# Reading an antibody interface on a RING-type E3 ubiquitin transferase

The surface this antibody covers is made mostly of loops, with short stretches of strand and helix. It mixes exposed backbone, hydrophobic patches and charged side chains. The target is a RING-type E3 ubiquitin transferase from Ecdysozoa, possibly a single domain of it, and the binder is an Fv with heavy and light chains.

Target sequence: MLPCTSHLSPLSHATDPLMQTLMEDPVELPSGVVMDRPTIVRHLLNDPTDPFTRQPLSEEQLLPAETLKKEIRDWIAAKNNSRSSS

Starting design: VH: QVQLQESGAELVRPGASVKLSCKASGYTSTNRYMNWVKQRPGQGLEWIGNIYPRNGETNYNQKFKDKATLTVDKSSNTAYIQLSSPTSEDSAVYYCTRIYYSLQYWGQGTTLTVSA VL: DIQLTQSPALMSASPGEKVTMTCSASSSVSTIYWYQQKPRSSPKPWIYLTSNLASGVPARFSGSGSGTSYSLTISSMEAEDAATYYCQQWYGNTLTFGGGTKLELK

Co-folded model of the target and the binder:
Amino acid sequence: MLPCTSHLSPLSHATDPLMQTLMEDPVELPSGVVMDRPTIVRHLLNDPTDPFTRQPLSEEQLLPAETLKKEIRDWIAAKNNSRSSS
Amino acid sequence: QVQLQESGAELVRPGASVKLSCKASGYTSTNRYMNWVKQRPGQGLEWIGNIYPRNGETNYNQKFKDKATLTVDKSSNTAYIQLSSPTSEDSAVYYCTRIYYSLQYWGQGTTLTVSA
Amino acid sequence: DIQLTQSPALMSASPGEKVTMTCSASSSVSTIYWYQQKPRSSPKPWIYLTSNLASGVPARFSGSGSGTSYSLTISSMEAEDAATYYCQQWYGNTLTFGGGTKLELK
């Protein structure tokens, strides 16, 4: 049996840069940085700027990162299928 | 796949305005900054400025604010840099660069030669 | 504007040696990007958001730092690592590059 975790490791770019956790709803900032939506929305409540560039930022400027979201969901699905094979 | 395709090499006379282009492909977004970078032969990287295509707002390195004008054509996903009154000091490779999904992408560079 | 100072400007290392180069900011920044450039080539993304390796970058590379002090480390030099490395930041109104560290194979 191949180790389940060897091909289920998170992609490095799938981790929120502030929380360092796997993103569930990734969004891209105008700077091109990707963050999890809850993380950036919470930040914007206190400070309406990009946390990295300090450029003005509002929630309407966030772009859903649909390609990355699909990659994350596929990785989770692969992890679950690997677990169910036992 | 994201690609930044820059226009071809240019040879211009001093004073003749020149406009270089950078076409983004692989996705379309008016909601990401595009940066321009200058590199003279044997020299380091100099940031010229960037443009936010959604609203056309620009940020310039003060050194270049009277030299460079950044624009975009959103319909073709193409960014432009126009250099006014070129001199031999403007002979360089010009790169466009953009961050996409936290990864930096660079065009292949456009060589501009300003003849004497 | 925030200035980035890279040190050293030029260095050499033998295969297997540990290499460390620094990028110092004139005031605090949020994050640093690193690029590798070889002659006659465009810069390649190397490290993003201070510590994350770009795709295809060997695991012997690492990045660290915060505030005004950042570094790029190669745990064991290989011949292919000879290149010029640039740091870059964007905090506030301007984006700036460091002057570069040229790393040569000894």

Every structure here is predicted, and every verdict on binding is computed from those structures rather than measured. Numbering runs sequentially along each chain, without a standard antibody scheme. Each candidate is made from, and compared with, the best design so far, called the parent.

## 1. Heavy R54Y

If we make heavy R54Y, do we lose affinity?

Prediction: Yes, affinity falls sharply. In the parent, heavy Arg54 in CDR-H2 hydrogen-bonds to the backbone of target Glu60. With tyrosine there, no reliable binding pose emerges. A long, positive side chain probably suits this acidic spot better than a neutral ring. The parent stays.

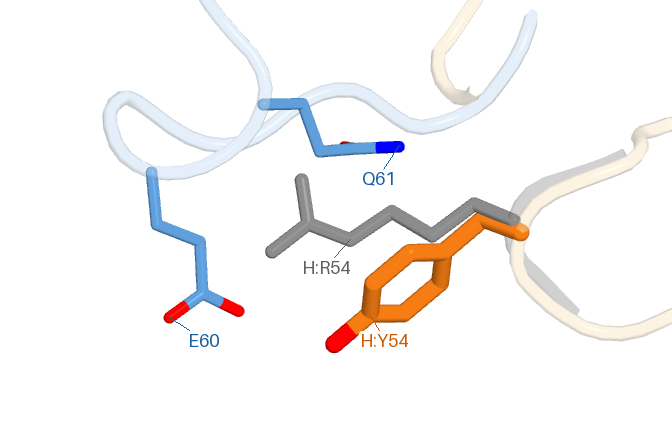
Heavy R54Y laid onto the parent's pose near target Glu60 and Gln61, with the old side chain gray, the new one orange and target residues blue. Throughout, dashed lines are the polar contacts of just the one model drawn; only those that persist from model to model count as bonds in the text.

## 2. Light S30M

Should I prioritize light S30M when choosing which binders to make?

Prediction: Yes, prioritize it; binding rises. Light Ser30 in CDR-L1 rests against target Phe52 and hydrogen-bonds to its backbone. Methionine gives up the bond but keeps the packing, and its flexible, nonpolar chain plausibly fits the aromatic ring better. This candidate becomes the parent.

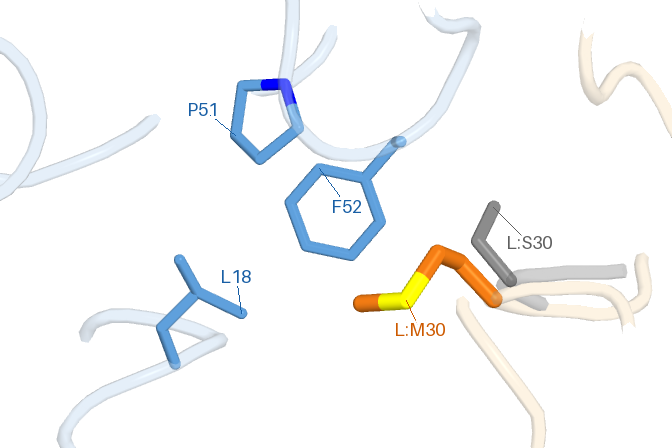
Light S30M beside target Leu18, Pro51 and Phe52.

## 3. Heavy Y100N

Hypothetically, would heavy Y100N make this binder worse at binding the target or better?

Prediction: Neither better nor worse. Heavy Tyr100 in CDR-H3 only grazes target Glu28 and Gly32, and asparagine grazes just Gly32. Some contacts shift elsewhere, including loss of the bond from the heavy Tyr101 backbone to Glu28, but the ring itself seems to contribute little. The swap is not kept.

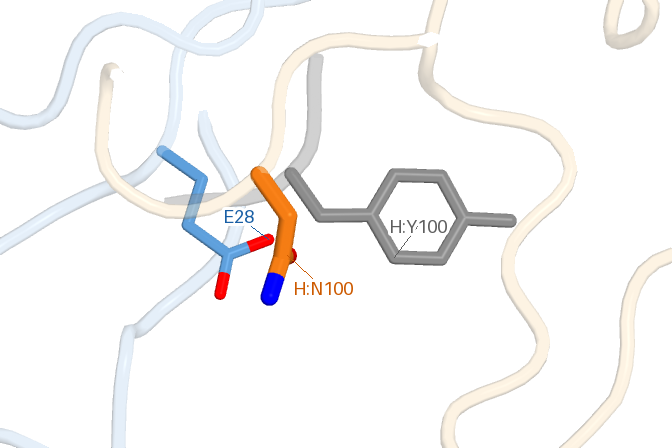
Heavy Y100N near target Glu28.

## 4. Heavy N31F

Where does heavy N31F belong: stronger binder, weaker binder, or no change?

Prediction: Weaker binder. Heavy Asn31 in CDR-H1 hydrogen-bonds to the backbone of target Gln61 and lies against Gln61 and Leu63. Phenylalanine retains only the Leu63 contact. Heavy Tyr52 and Asn59 also lose their bonds to target Gln61 and Gln55, respectively. A ring with no hydrogen-bond donor appears to unsettle this polar network, and the parent stays.

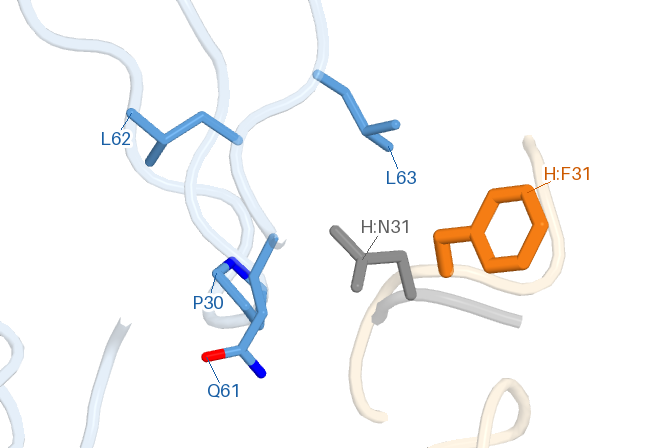
Heavy N31F among target Pro30, Gln61, Leu62 and Leu63.

## 5. Heavy S102R / light L49G

Estimate whether heavy S102R / light L49G improves, impairs, or maintains binding.

Prediction: Likely impairs it severely. Heavy Ser102 in CDR-H3 bonds to the backbone of target Gly32 and Val34, while light Leu49 in CDR-L2 leans on target Phe52. The candidate has no trustworthy pose. Arginine may fit poorly against the strand, and glycine removes a hydrophobic side chain, but their effects cannot be separated. Neither is kept.

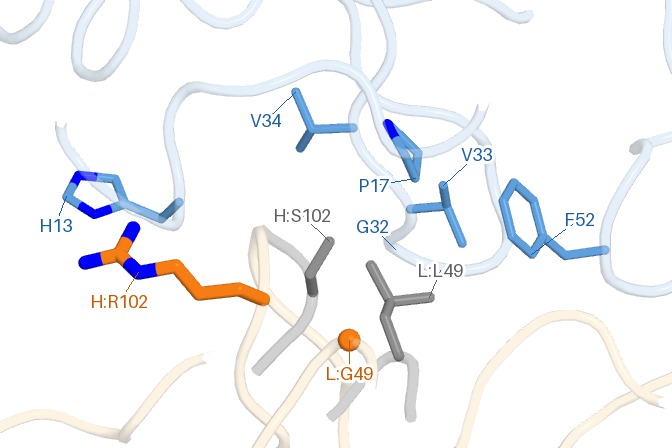
Heavy S102R / light L49G with target Pro17, Gly32, Val33, Val34 and Phe52.

## 6. Heavy N31K

Does making heavy N31K cost us affinity?

Prediction: No, we gain it. Lysine preserves asparagine's packing against target Gln61 and Leu63, while the hydrogen bond moves from the Gln61 backbone to that of Glu60. Heavy Arg54 trades its own backbone bond for a salt bridge with Glu60, and heavy Ser29 and Arg32 now meet Leu63. Unlike phenylalanine, lysine offers both a nonpolar stem and a charged donor tip, which may explain the gain. This is the new parent.

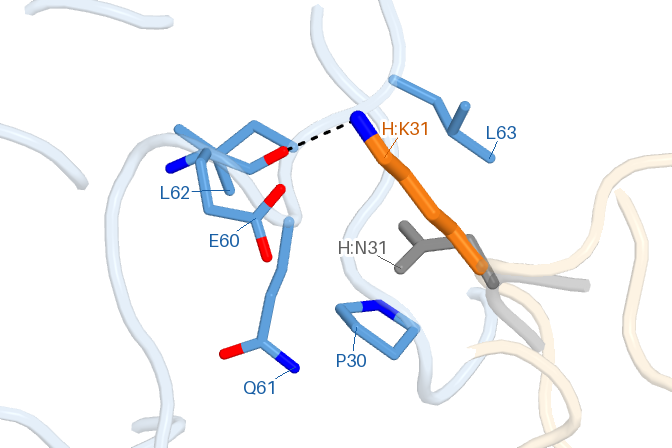
Heavy N31K beside target Glu60, Gln61, Leu62 and Leu63.

## 7. Heavy Y101Q

Does heavy Y101Q deserve priority when choosing which binders to make?

Prediction: No particular reason; binding is about the same. Heavy Tyr101 in CDR-H3 spreads across target Glu28, Val34, Ala65 and Leu68. Glutamine packs only against Val34, but its backbone keeps the bond to Glu28 and adds one to the Gly32 backbone. Main-chain bonding may offset the missing ring. The parent stays.

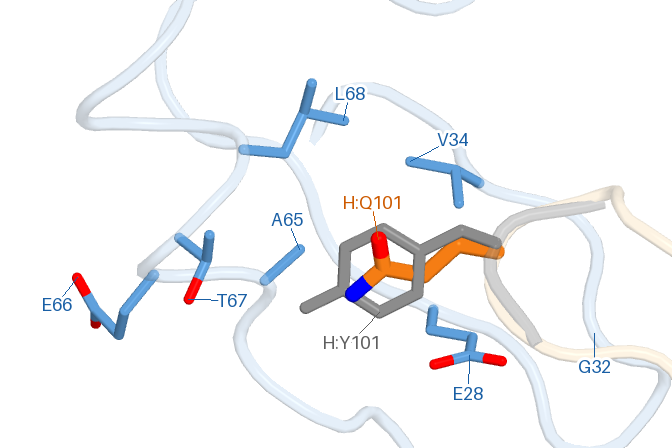
Heavy Y101Q with target Glu28, Gly32, Val34, Ala65 and Leu68.

## 8. Light W90H / Y91Q

Would light W90H / Y91Q make this binder worse or better?

Prediction: Much worse. In CDR-L3, light Trp90 covers target Ser31, Thr53 and Gln55, whereas the smaller histidine reaches only Thr53. Glutamine at light 91 still contacts target Arg54, as tyrosine does. Heavy Asn59 also loses its bond to Gln55. Reduced aromatic coverage is a plausible cause, though this pair cannot show which swap matters more. Both are dropped.

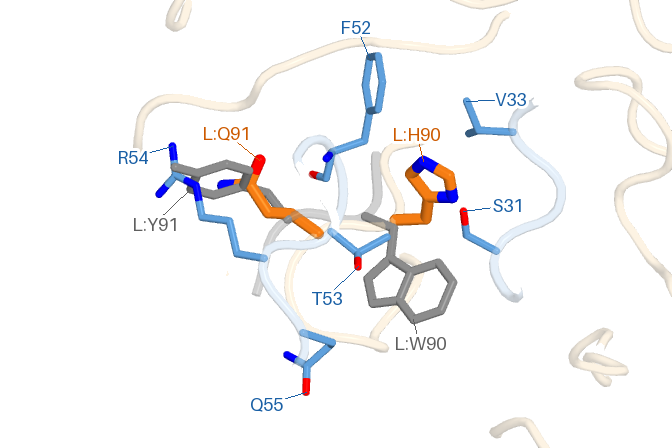
Light W90H / Y91Q against target Ser31, Thr53, Arg54 and Gln55.

## 9. Heavy Y27R

Sort heavy Y27R into one of three bins: stronger binder, weaker binder, or no change.

Prediction: No change. Heavy Tyr27 in CDR-H1 only brushes target Thr67, and arginine forms a hydrogen bond with it. At the rim of the interface, where water competes for polar groups, such a bond may be worth little. The swap is not carried forward.

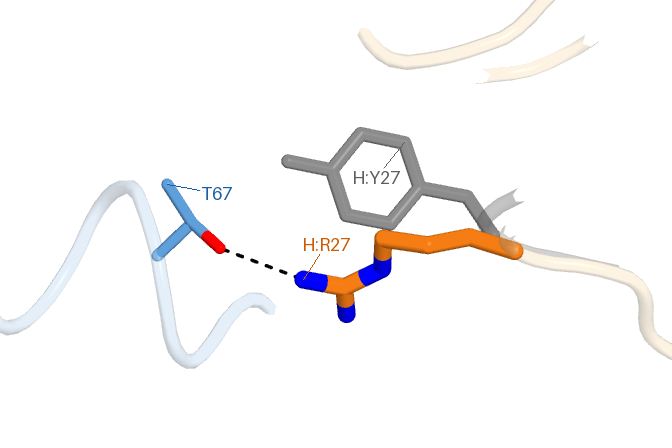
Heavy Y27R near target Thr67.

## 10. Heavy N59F

Is heavy N59F likely to improve, impair, or maintain binding?

Prediction: Likely impairs. Heavy Asn59 in CDR-H2 hydrogen-bonds to target Gln55, while phenylalanine finds no lasting contact. Heavy Tyr52 also lets go of target Gln61, although heavy Lys31 gains a bond to the target Leu62 backbone. The ring seems to sacrifice a polar partnership without gaining any packing. The parent stays.

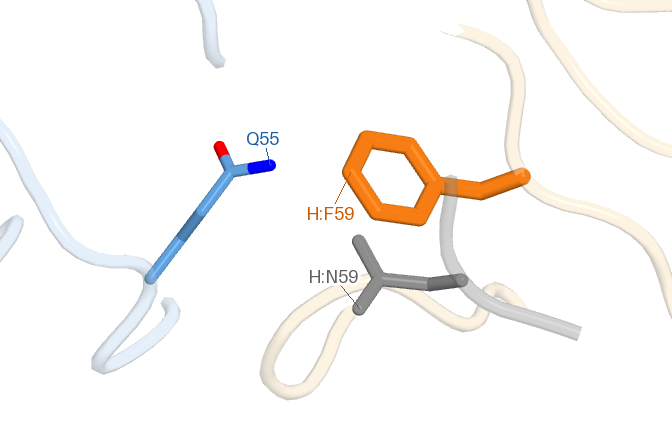
Heavy N59F near target Gln55.

## 11. Heavy Y101Q / Q104T

If we make heavy Y101Q / Q104T, do we lose affinity?

Prediction: No, we gain it. Heavy Gln101 again keeps the backbone bond to target Glu28 and the Val34 packing, giving up tyrosine's wider reach. Light Leu49 picks up target Val33. Since Y101Q alone is neutral on the same parent, the gain points to Q104T, by itself or in combination. Yet neither glutamine nor threonine at heavy 104 steadily touches the target, so the contacts leave the gain largely unexplained; an effect on CDR-H3 shape is possible. Both swaps enter the new parent.

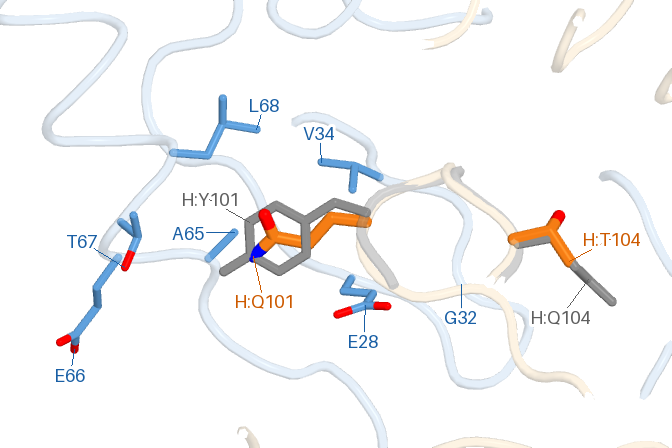
Heavy Y101Q / Q104T with target Glu28, Val34, Ala65 and Leu68.

## 12. Heavy Y52R / heavy Y100F / light Y91W

Should I put heavy Y52R / heavy Y100F / light Y91W high on the list of binders to make?

Prediction: No, deprioritize it; binding falls steeply. In the parent, heavy Tyr52 in CDR-H2 sits against target Pro30 and Gln61 and hydrogen-bonds to the latter. Heavy Tyr100 skims Glu28 and Gly32, and light Tyr91 rests on Arg54. No dependable pose is found for the candidate. Losing the well-connected Tyr52 or crowding in a tryptophan could be responsible, but no swap is isolated. None is kept.

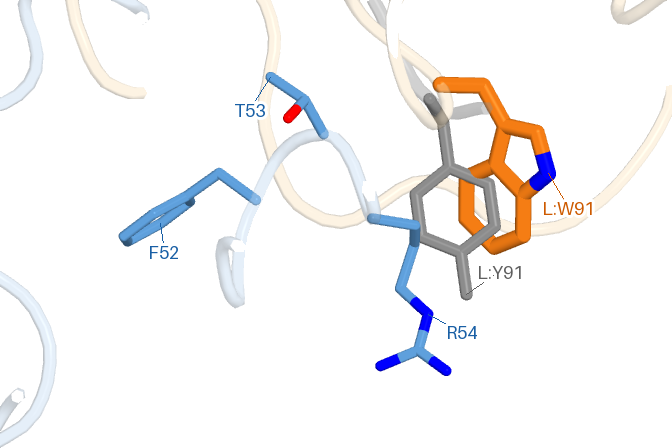
Light Y91W laid onto the parent's pose near target Phe52, Thr53 and Arg54.

## 13. Light Y91F

Hypothetically, would light Y91F leave this binder worse off or better?

Prediction: Neither. Phenylalanine lies against target Arg54 just as tyrosine does, suggesting that the hydroxyl is dispensable. New bonds from heavy Tyr33 to target Gln55 and from heavy Gln101 to target Gly32 bring no clear benefit. The parent keeps its tyrosine.

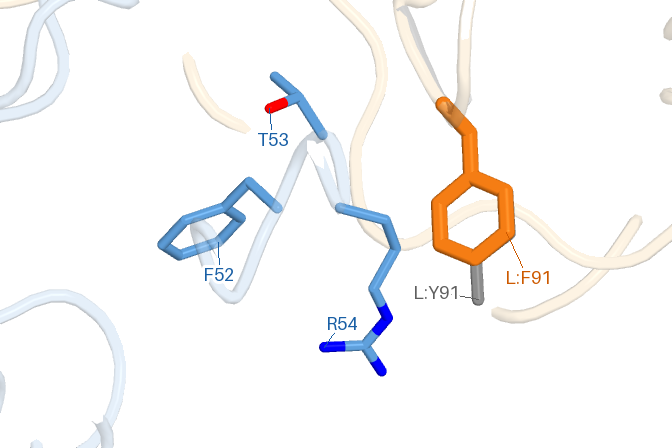
Light Y91F beside target Phe52, Thr53 and Arg54.

## 14. Light W90N

Which bin fits light W90N: stronger binder, weaker binder, or no change?

Prediction: Weaker binder. Asparagine holds on to target Thr53 but loses tryptophan's contacts with Ser31 and Gln55. The backbone of light Gly92 also loses its bond to Gln55, and added heavy-chain contacts do not compensate. Histidine shows the same shortened reach in candidate 8, so the broad indole ring probably matters for spanning these loops. The parent stays.

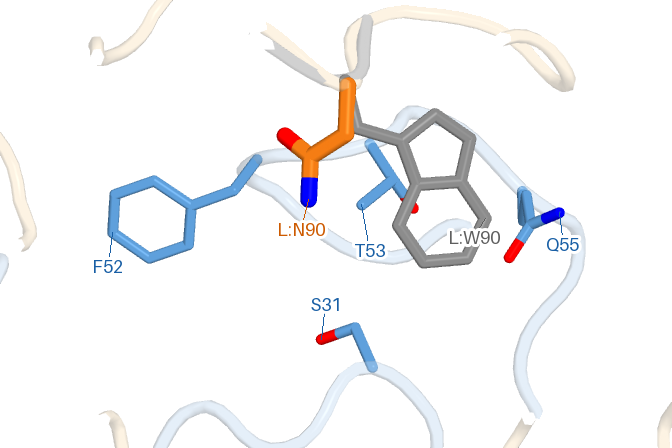
Light W90N with target Ser31, Thr53 and Gln55.

## 15. Heavy Y100Q / heavy S102H / light N93P

Estimate whether heavy Y100Q / heavy S102H / light N93P improves, impairs, or maintains binding.

Prediction: Likely improves. Heavy His102 keeps serine's backbone bond to target Gly32, and adds packing against Val33 and Val34 and a bond to the Val34 backbone. Heavy Gln100 remains as peripheral as tyrosine. Light Pro93 in CDR-L3 gives up asparagine's bond to target Gln55, and light Thr31, Leu49 and Trp90 each lose some packing. Histidine's fit along the strand is an attractive explanation, but the credit belongs to the set. All three are carried forward.

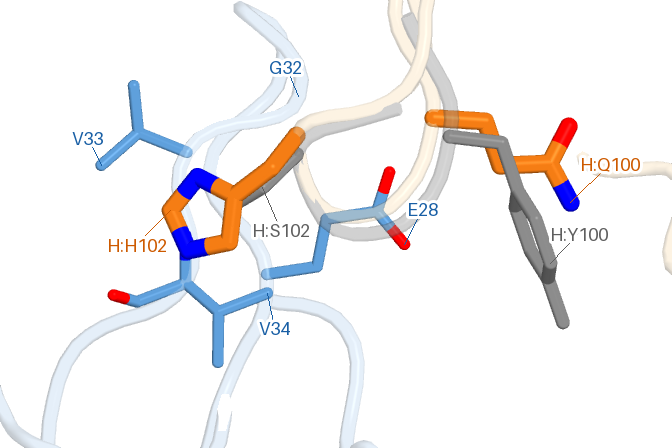
Heavy Y100Q / S102H with target Glu28, Gly32, Val33 and Val34.

## The best design

Candidate 15 is the overall best, predicted to bind far better than the start and with a confidently modelled interface. It carries heavy N31K / Y100Q / Y101Q / S102H / Q104T and light S30M / N93P.

Final sequence: VH: QVQLQESGAELVRPGASVKLSCKASGYTSTKRYMNWVKQRPGQGLEWIGNIYPRNGETNYNQKFKDKATLTVDKSSNTAYIQLSSPTSEDSAVYYCTRIQQHLTYWGQGTTLTVSA VL: DIQLTQSPALMSASPGEKVTMTCSASSSVMTIYWYQQKPRSSPKPWIYLTSNLASGVPARFSGSGSGTSYSLTISSMEAEDAATYYCQQWYGPTLTFGGGTKLELK

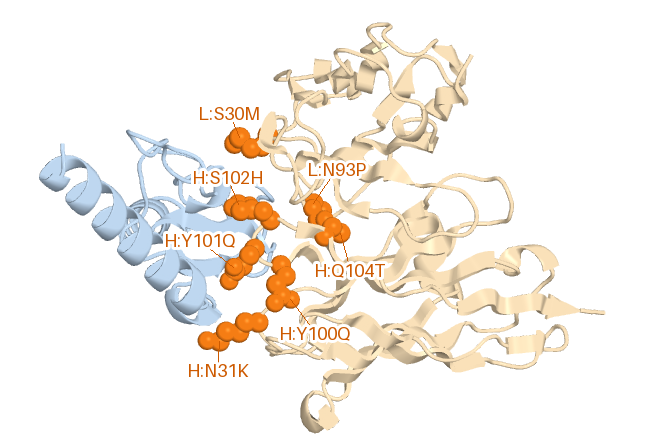
The whole final complex, with the target pale blue, the binder pale orange and side chains that differ from the start as orange spheres.

## What this target wants

The predictions favor long, positive side chains near target Glu60, supplied by heavy Lys31 and Arg54. Heavy Arg32 pairs with target Glu28, and heavy Tyr33 and Tyr52 cover Pro30, though these three are never tested individually.

Along target Gly32 to Val34, the models rely on backbone bonds from heavy 101 and 102. Glutamine serves at 101, and the best design has histidine at 102 and threonine at the non-contacting 104.

Target Phe52 is met by nonpolar side chains, light Met30 and Leu49. The predictions favor a broad tryptophan at light 90 across target Ser31 and Thr53, while tyrosine or phenylalanine serves at light 91 against Arg54.

They argue against the aromatic swaps tried at heavy 31, 54 and 59, against shrinking light Trp90, and against the combinations in candidates 5 and 12. The single swaps at the peripheral heavy 27 and 100 make little predicted difference.